How does a small helical protein grip a surface where greasy side chains lie among charged and polar ones? It must cover the nonpolar groups without stranding the polar groups away from water. That is the problem posed by a largely helical site on actin-related protein 2/3 complex subunit 5 from Trypanosoma.

Target sequence: MSRMAPLLDKVENIPFPNLTFPHIRNIASELVTMGASDADIERELTSLTSQQQDTLMKVLYCCLEHDSKSSSTYFRWHAKLYALVGPGSITRVLTEKKV

Starting binder, with 87 residues and three helices: MERIRRLIRRTRRLKRILERALEDAEEEDETIRRWVRREMKVLKVMERYIRRLAREGESDEVIISRFVYHWENIGPEELEELLEDED

Computed backbone of the complex, before any changes:
């Protein structure tokens, strides 16, 4: 079972410009404390739905912005996620209609 | 329209986020560093490209469509062409 899926569902409807660290603190904690190997990251990402993956992309940018001291962890997740879902996930963040 | 201004702001914001995070992280994995720098370059080139299209009077719809197309289809060779056009 994905530990992040229910957390991502809670912030799914927040547009990227409005996403702040209090919204994503629990997700950031999971990403940092998971101690994930590359295989663990890949398994977790493939267990997410497409919508949850798009939400995670927004969350990762927010984490990089607000908790940059853990950025090596967030970059690893970001790179794996990008490789899995492709560049369209980033264009959806950038062209999101709200705000 | 405001859509293009939002796209430019968001593109700049993502580039700044990556740039600052890379400086703060002392990331040692050169593959990841190279990948992040490539994403930063794409963001820079795409912002310049969008601003050029806006100056040329292209409609918001055309600009957004071309942004999405190039971002989603950009490969090593196409990235080099975009960078050369902007430089």
């Amino acid at each position: 079972m994905s530990r992040m899926a229910p957390l991502l569902d809670k912030v799914e409807n927040i547009p990227f410009p409005n996403l702040t660290f209090p919204h994503i603190r629990n997700i950031a904690s999971e990403l940092v404390t998971m101690g994930a190997s590359d295989a663990d990251i890949e398994r977790e990402l493939t267990s997410l739905t497409s919508q949850q993956q798009d939400t995670l992309m927004k969350v990762l940018y927010c984490c990089l912005e607000h908790d940059s001291k853990s950025s090596s962890t967030y970059f690893r997740w970001h790179a794996k996620l990008y490789a899995l879902v492709g560049p369209g996930s980033i264009t959806r963040v950038l062209t999101e209609k709200k705000v | 329209m405001e859509r293009i201004r939002r796209l430019i702001r968001r593109t700049r914001r993502l580039k700044r986020i990556l740039e600052r995070a890379l400086e703060d992280a002392e990331e040692e994995d050169e593959t990841i560093r190279r990948w992040v720098r490539r994403e930063m370059k794409v963001l820079k080139v795409m912002e310049r490209y969008i601003r050029r299209l806006a100056r040329e009077g292209e409609s918001d719809e055309v600009i957004i469509s071309r942004f999405v197309y190039h971002w989603e289809n950009i490969g090593p060779e196409e990235l080099e062409e975009l960078l050369e056009d902007e430089d």

All structures and outcomes here are computed, and the verdicts reflect predicted interface quality rather than any measured affinity. Every edit is to the binder, and each variant is compared with the parent sequence, meaning the best design so far.

Problem. Suppose L7T is introduced into the binder's first helix. What is predicted to happen to binding?

Solution. It likely improves. The leucine rests against target L94, whereas the smaller threonine only grazes target L94 and T95. Binder R3 gains a hydrogen bond to the backbone of target T95 and contact with target K97, although binder R10 and W71 each lose a hydrogen bond. Less bulk may let this end of the helix settle differently. L7T enters the parent sequence.

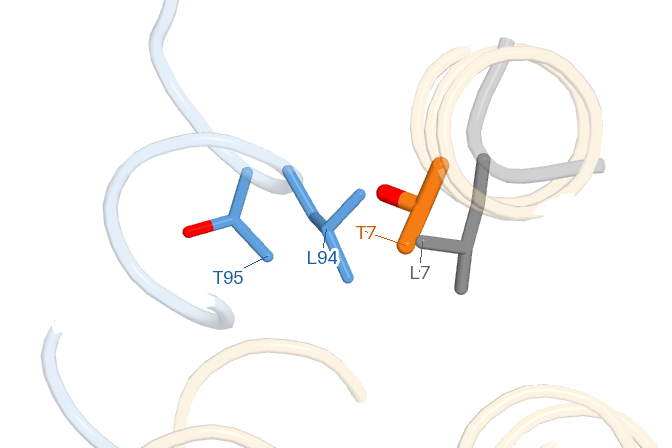
L7T beside target L94 and T95, with the old side chain gray, the new one orange and target residues blue. The close-ups each come from a single predicted structure, whose polar contacts are dashed; a bond that most other predictions lack is treated as absent in the text.

Problem. How does A21G, in the first helix, alter predicted recognition of the target?

Solution. Recognition worsens. The alanine methyl touches target L64 and F75, while glycine offers only a backbone hydrogen bond to target S71. Losing that small nonpolar contact, along with alanine's preference for helices, plausibly costs something in this setting. The edit is set aside.

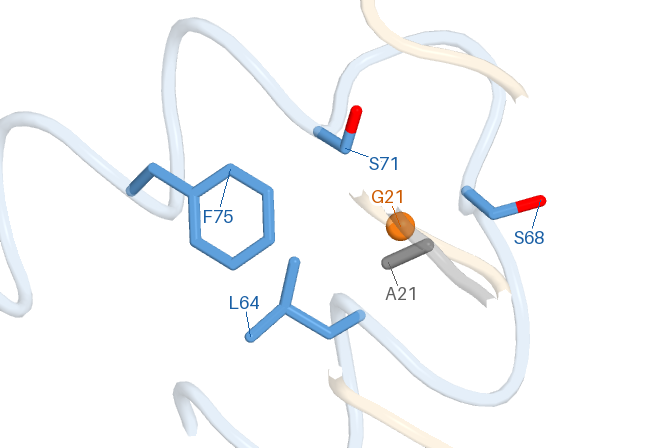
A21G with target L64, S68, S71 and F75.

Problem. How does L14D, midway along the first helix, look for predicted binding?

Solution. Very poor; binding deteriorates sharply. The leucine nestles among target F16, Y61 and L94. With aspartate, the binder cannot be placed on the target with confidence, so new contacts cannot be described. Burying a carboxylate in this greasy patch would probably be very costly. Leucine stays.

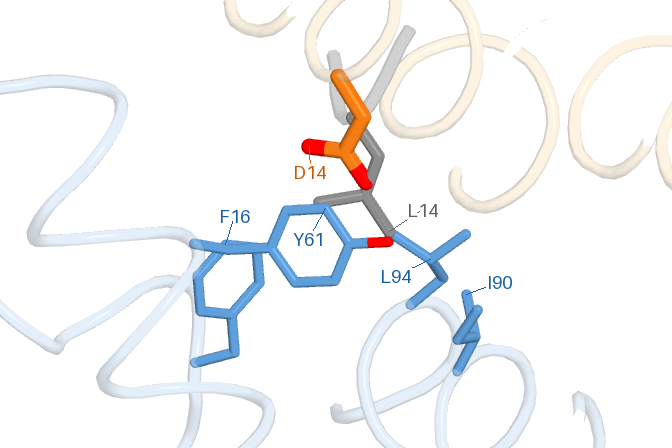
L14D with target F16, Y61, I90 and L94.

Problem. Is the V68I variant, edited in the third helix, predicted to bind more strongly than the parent sequence?

Solution. No, the two are about equivalent. Valine and isoleucine both lean on target T95, and the extra carbon finds no new partner. Valine is retained.

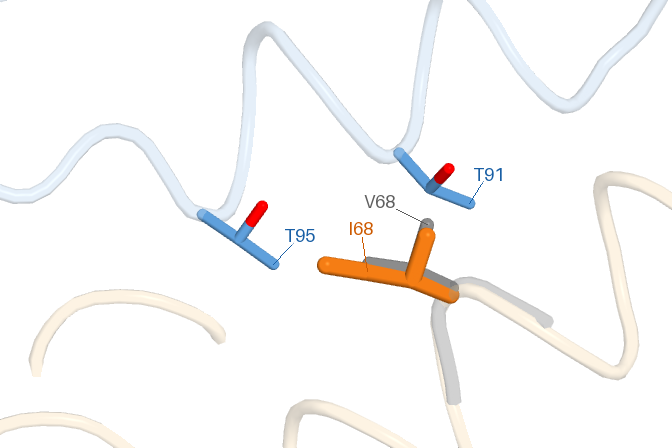
V68I with target T91 and T95.

Problem. Does E72D, also in the third helix, reduce the binder's predicted hold on the target?

Solution. No, the hold is essentially unaffected. Both acids form a salt bridge with target R92, suggesting that this pairing tolerates a shorter side chain. The parent sequence keeps glutamate.

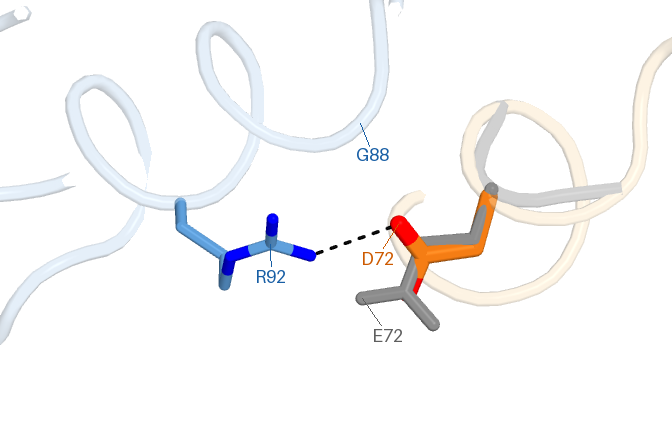
E72D with target G88 and R92.

Problem. Is the variant combining R6E, R10K and L14Y in the first helix with V36R in the second a predicted improvement or a regression?

Solution. A large regression. Binder E6 gains a salt bridge with target K98. Binder K10 preserves the arginine's contacts and adds target F16, while Y14 preserves the leucine's and adds target I90. Binder R36 meets target F75, as valine does. Elsewhere, binder A21 loses target L64 and binder F67 loses target L94. A bulky tyrosine or a charge beside a phenyl ring could be unfavorable, but no single edit can be blamed. All four are dropped.

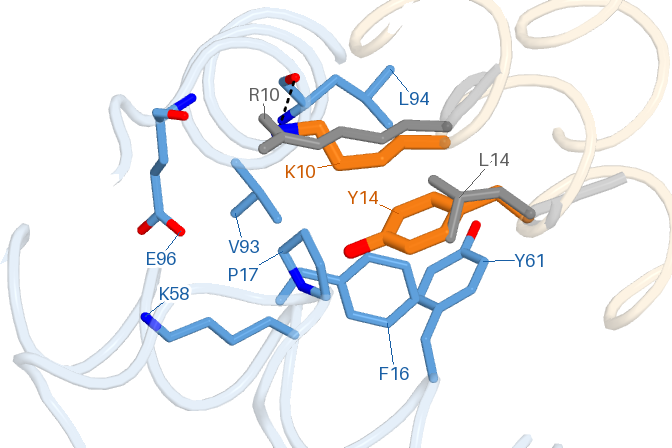
R10K and L14Y with target F16, P17, K58, Y61, V93, L94 and E96.

Problem. Suppose E28D is introduced into the loop between the first two helices. What is the expected effect on binding?

Solution. It probably weakens. Glutamate reaches target S72, but aspartate, one carbon shorter, has no lasting partner. Reach may matter here, although contacts also shift far from the loop. Glutamate stays.

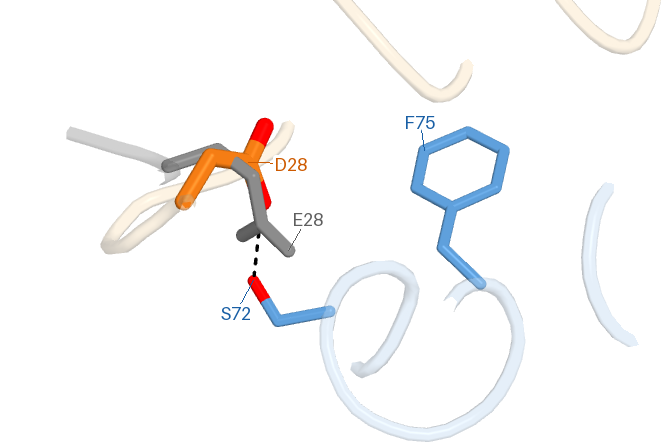
E28D with target S72 and F75.

Problem. How does F67M, in the third helix, change modelled recognition?

Solution. Recognition worsens. Both side chains touch target T91, L94 and T95, so their partners do not explain the difference. A rigid phenyl ring may fit this surface better than a flexible methionine. The edit is not kept.

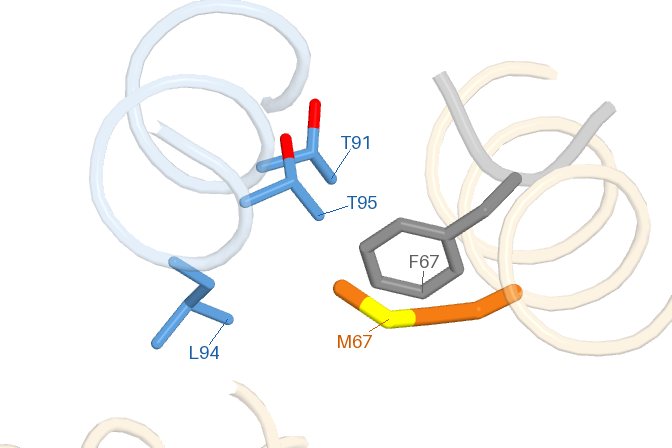
F67M with target T91, L94 and T95.

Problem. What is the predicted outlook for binding with L18Y, in the first helix?

Solution. Poor; binding deteriorates. Leucine touches target Y61. Tyrosine also reaches target F75 and H78 and forms hydrogen bonds to target Y61 and H78, but binder E39 loses its bonds to that same pair. The new bonds thus replace existing ones, and the larger ring may crowd the site. Leucine remains.

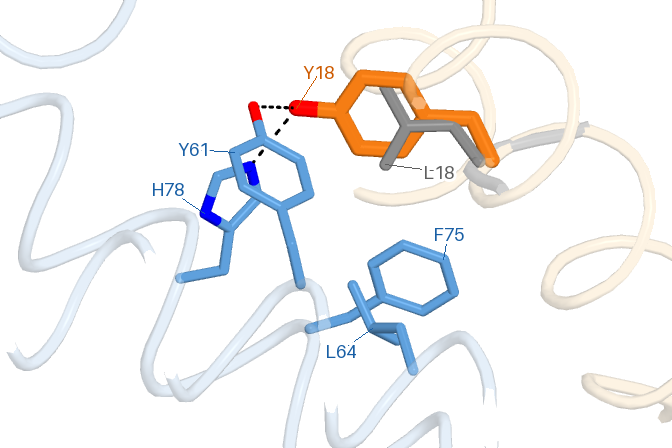
L18Y with target Y61, L64, F75 and H78.

Problem. Is the L43F variant, edited in the second helix, expected to be a stronger binder than the parent sequence?

Solution. No, weaker. Leucine just brushes target I90, while phenylalanine presses against target I90 and L94. Meanwhile binder R3 loses its links to target T95 and K97, and binder T11 loses target L94. The added bulk may nudge the first helix away. The edit is discarded.

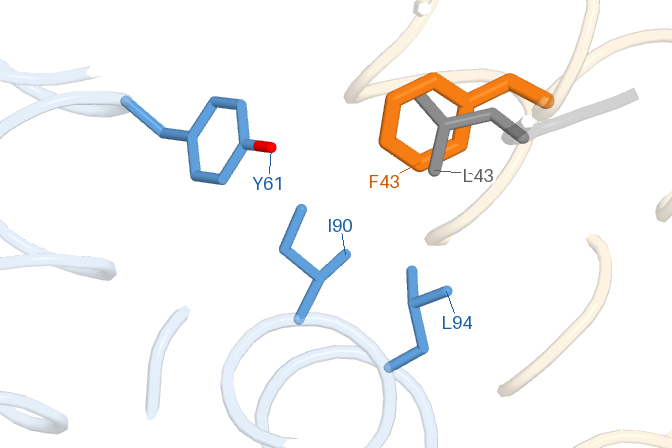
L43F with target Y61, I90 and L94.

Problem. Does W71F, in the third helix, loosen the predicted hold on the target?

Solution. No, the hold becomes firmer. Both rings lie against target P87 and T91, but with phenylalanine a hydrogen bond forms between the binder backbone and that of target G88. Binder V68 also gains contact with target T91. The smaller ring seems to allow a closer approach while still covering the proline. W71F joins L7T in the parent sequence.

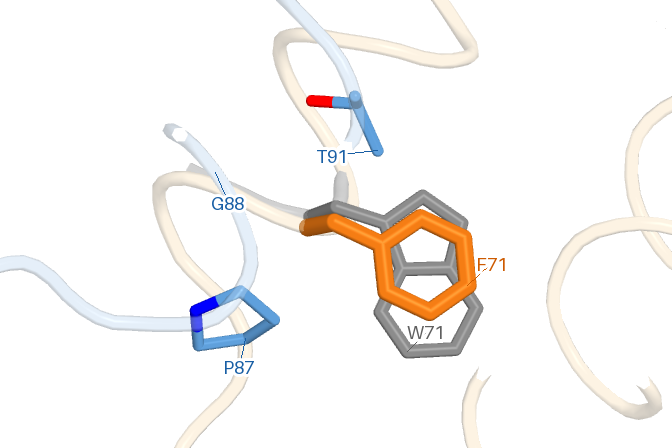
W71F with target P87, G88 and T91.

Problem. For predicted binding, is T11V, in the first helix, a step forward or back?

Solution. Neither; it performs on par. Threonine and valine have similar branched shapes and both touch target L94, so the hydroxyl appears to matter little. Threonine stays.

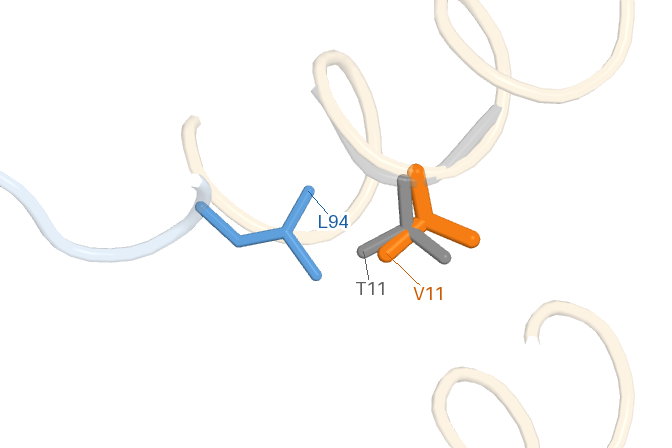
T11V with target L94.

Problem. Suppose A21G, W35F, F67Y and F71I are introduced together, across all three helices. What is predicted for binding?

Solution. It probably weakens. Binder G21 gives up target L64 and the hydrogen bond to target S71, making only faint contact with target S71 and F75. Binder F35 keeps target A79 and Y82 and adds target H78, while Y67 keeps target T91 and T95. Binder I71 still meets target P87 and T91 but lacks the backbone bond to target G88. The lost bonds may contribute, though the edits cannot be separated. None is adopted.

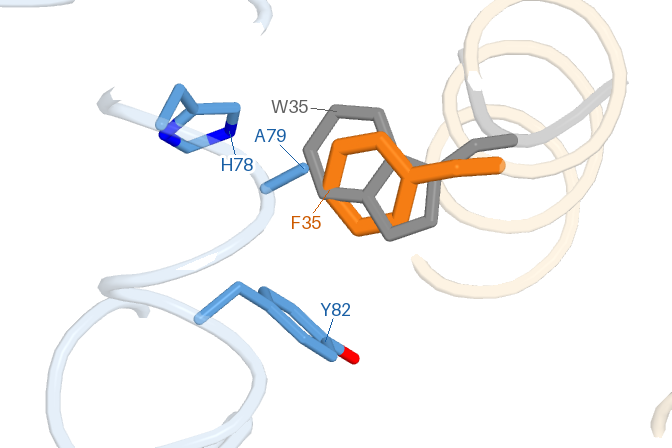
W35F with target H78, A79 and Y82.

Problem. How does combining E27Y, V36A, F67Y and F71A alter predicted recognition?

Solution. Recognition worsens greatly. In the binder's loop, E27 skims target S72, whereas Y27 finds no consistent partner. Binder A36 still touches target F75, and Y67 still touches target T91 and T95. Binder A71 keeps target T91 but loses both target P87 and the bond to target G88. Binder M46 also parts from target P87. Uncovering that proline is a plausible cause, though not an isolated one. The parent sequence stands.

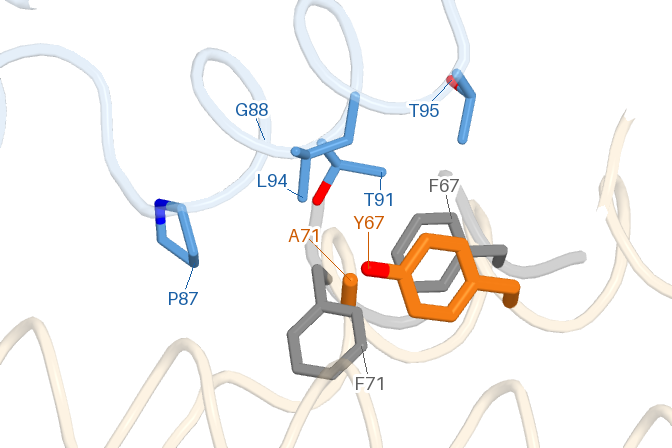
F67Y and F71A with target P87, G88, T91, L94 and T95.

Problem. How does V36A alone, in the second helix, look for predicted binding?

Solution. Unremarkable, with binding about unchanged. Alanine retains valine's contact with target F75, and binder L18 now touches that ring too, perhaps compensating for the lost bulk. V36A by itself therefore does not account for the preceding result. Valine is kept.

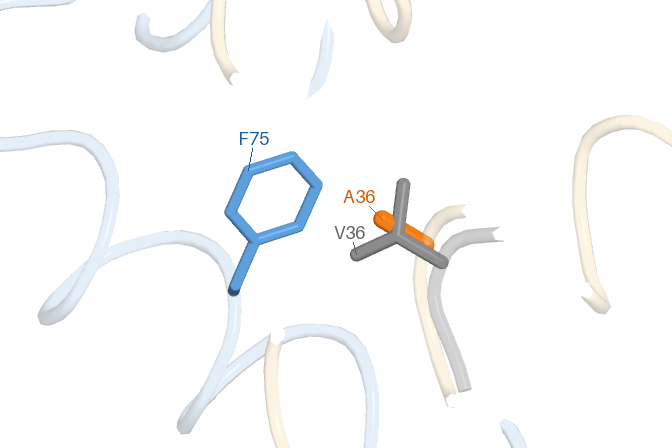
V36A with target F75.

Problem. Is the variant with E27L in the loop predicted to bind more tightly than the parent sequence?

Solution. No, about equally. Where glutamate only skims target S72, leucine lies against target S72 and F75. However, binder A21 loses target L64 and its bond to target S71, and binder D24 loses its bond to target S68. Gains and losses may cancel. The edit is not carried forward.

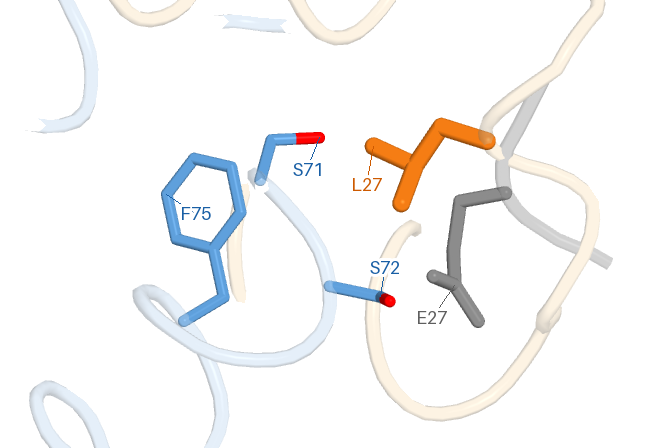
E27L with target S71, S72 and F75.

Problem. Do R10L and A21G in the first helix, together with R38F and E39Q in the second, reduce the predicted hold?

Solution. No, the hold becomes firmer. Binder L10 gives up arginine's hydrogen bonds to the backbone of target L94 and E96, but adds target F16 to its contacts with target P17 and L94. Binder G21 keeps only the backbone bond to target S71. Binder F38 rests on target Y82, which arginine hardly reaches. Binder Q39 loses glutamate's bonds to target Y61 and H78 but lies against target H78 and Y82. Binder W35 gains target F75 and a hydrogen bond to target H78.

Better coverage of the target's aromatic rings may outweigh the lost bonds, but no one edit earns the credit. A21G, unfavorable when tested alone, may simply be offset by the others. All four are kept.

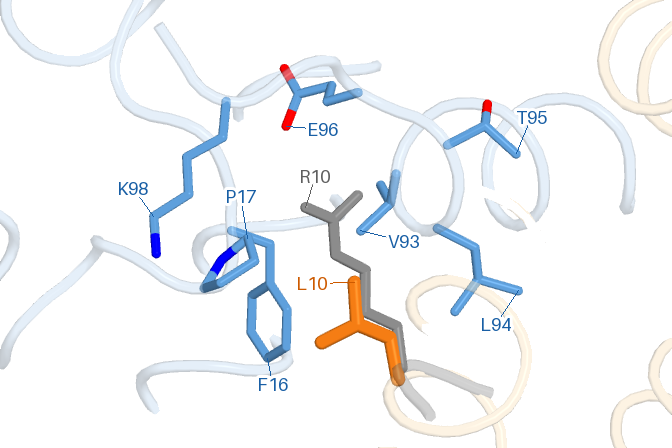
R10L with target F16, P17, V93, L94, T95, E96 and K98.

The best design overall carries L7T, R10L, A21G, R38F, E39Q and W71F. Its interface is modelled with confidence and is predicted to be far better than that of the starting binder.

Final sequence: MERIRRTIRLTRRLKRILERGLEDAEEEDETIRRWVRFQMKVLKVMERYIRRLAREGESDEVIISRFVYHFENIGPEELEELLEDED

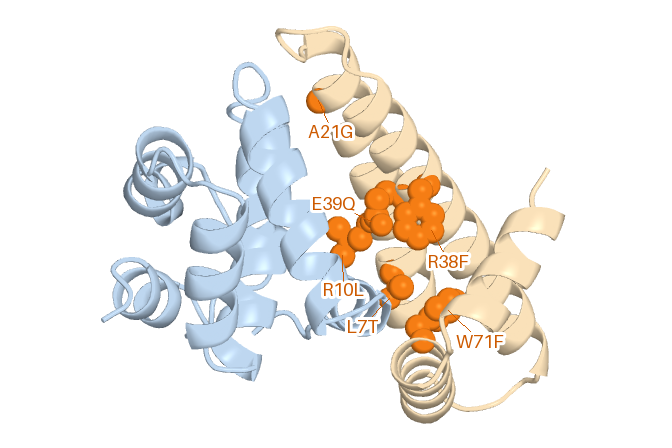
The final complex, with the target pale blue, the binder pale orange and side chains that differ from the start as orange spheres.

The predictions favor nonpolar side chains of fitting size. Leucine at binder position 14 suits the patch of target F16, Y61 and L94, accompanied by leucine at 10 and a smaller threonine at 7. Phenylalanines at binder positions 67 and 71 suit target P87, T91 and T95, with the backbone at 71 bonding to target G88. Binder L18, I32, W35, F38 and Q39 cover target F75, H78 and Y82, though the edits at 10, 38 and 39 are supported only within a group.

Around these contacts, binder R13 and E72 pair with target E65 and R92, and binder D24 bonds to target S68. Binder positions 11, 27, 36, 68 and 72 tolerate the single edits tried. The predictions disfavor aspartate at binder positions 14 and 28, methionine at 67, glycine alone at 21, and aromatic bulk at 18 or 43, where new contacts come at the expense of existing ones.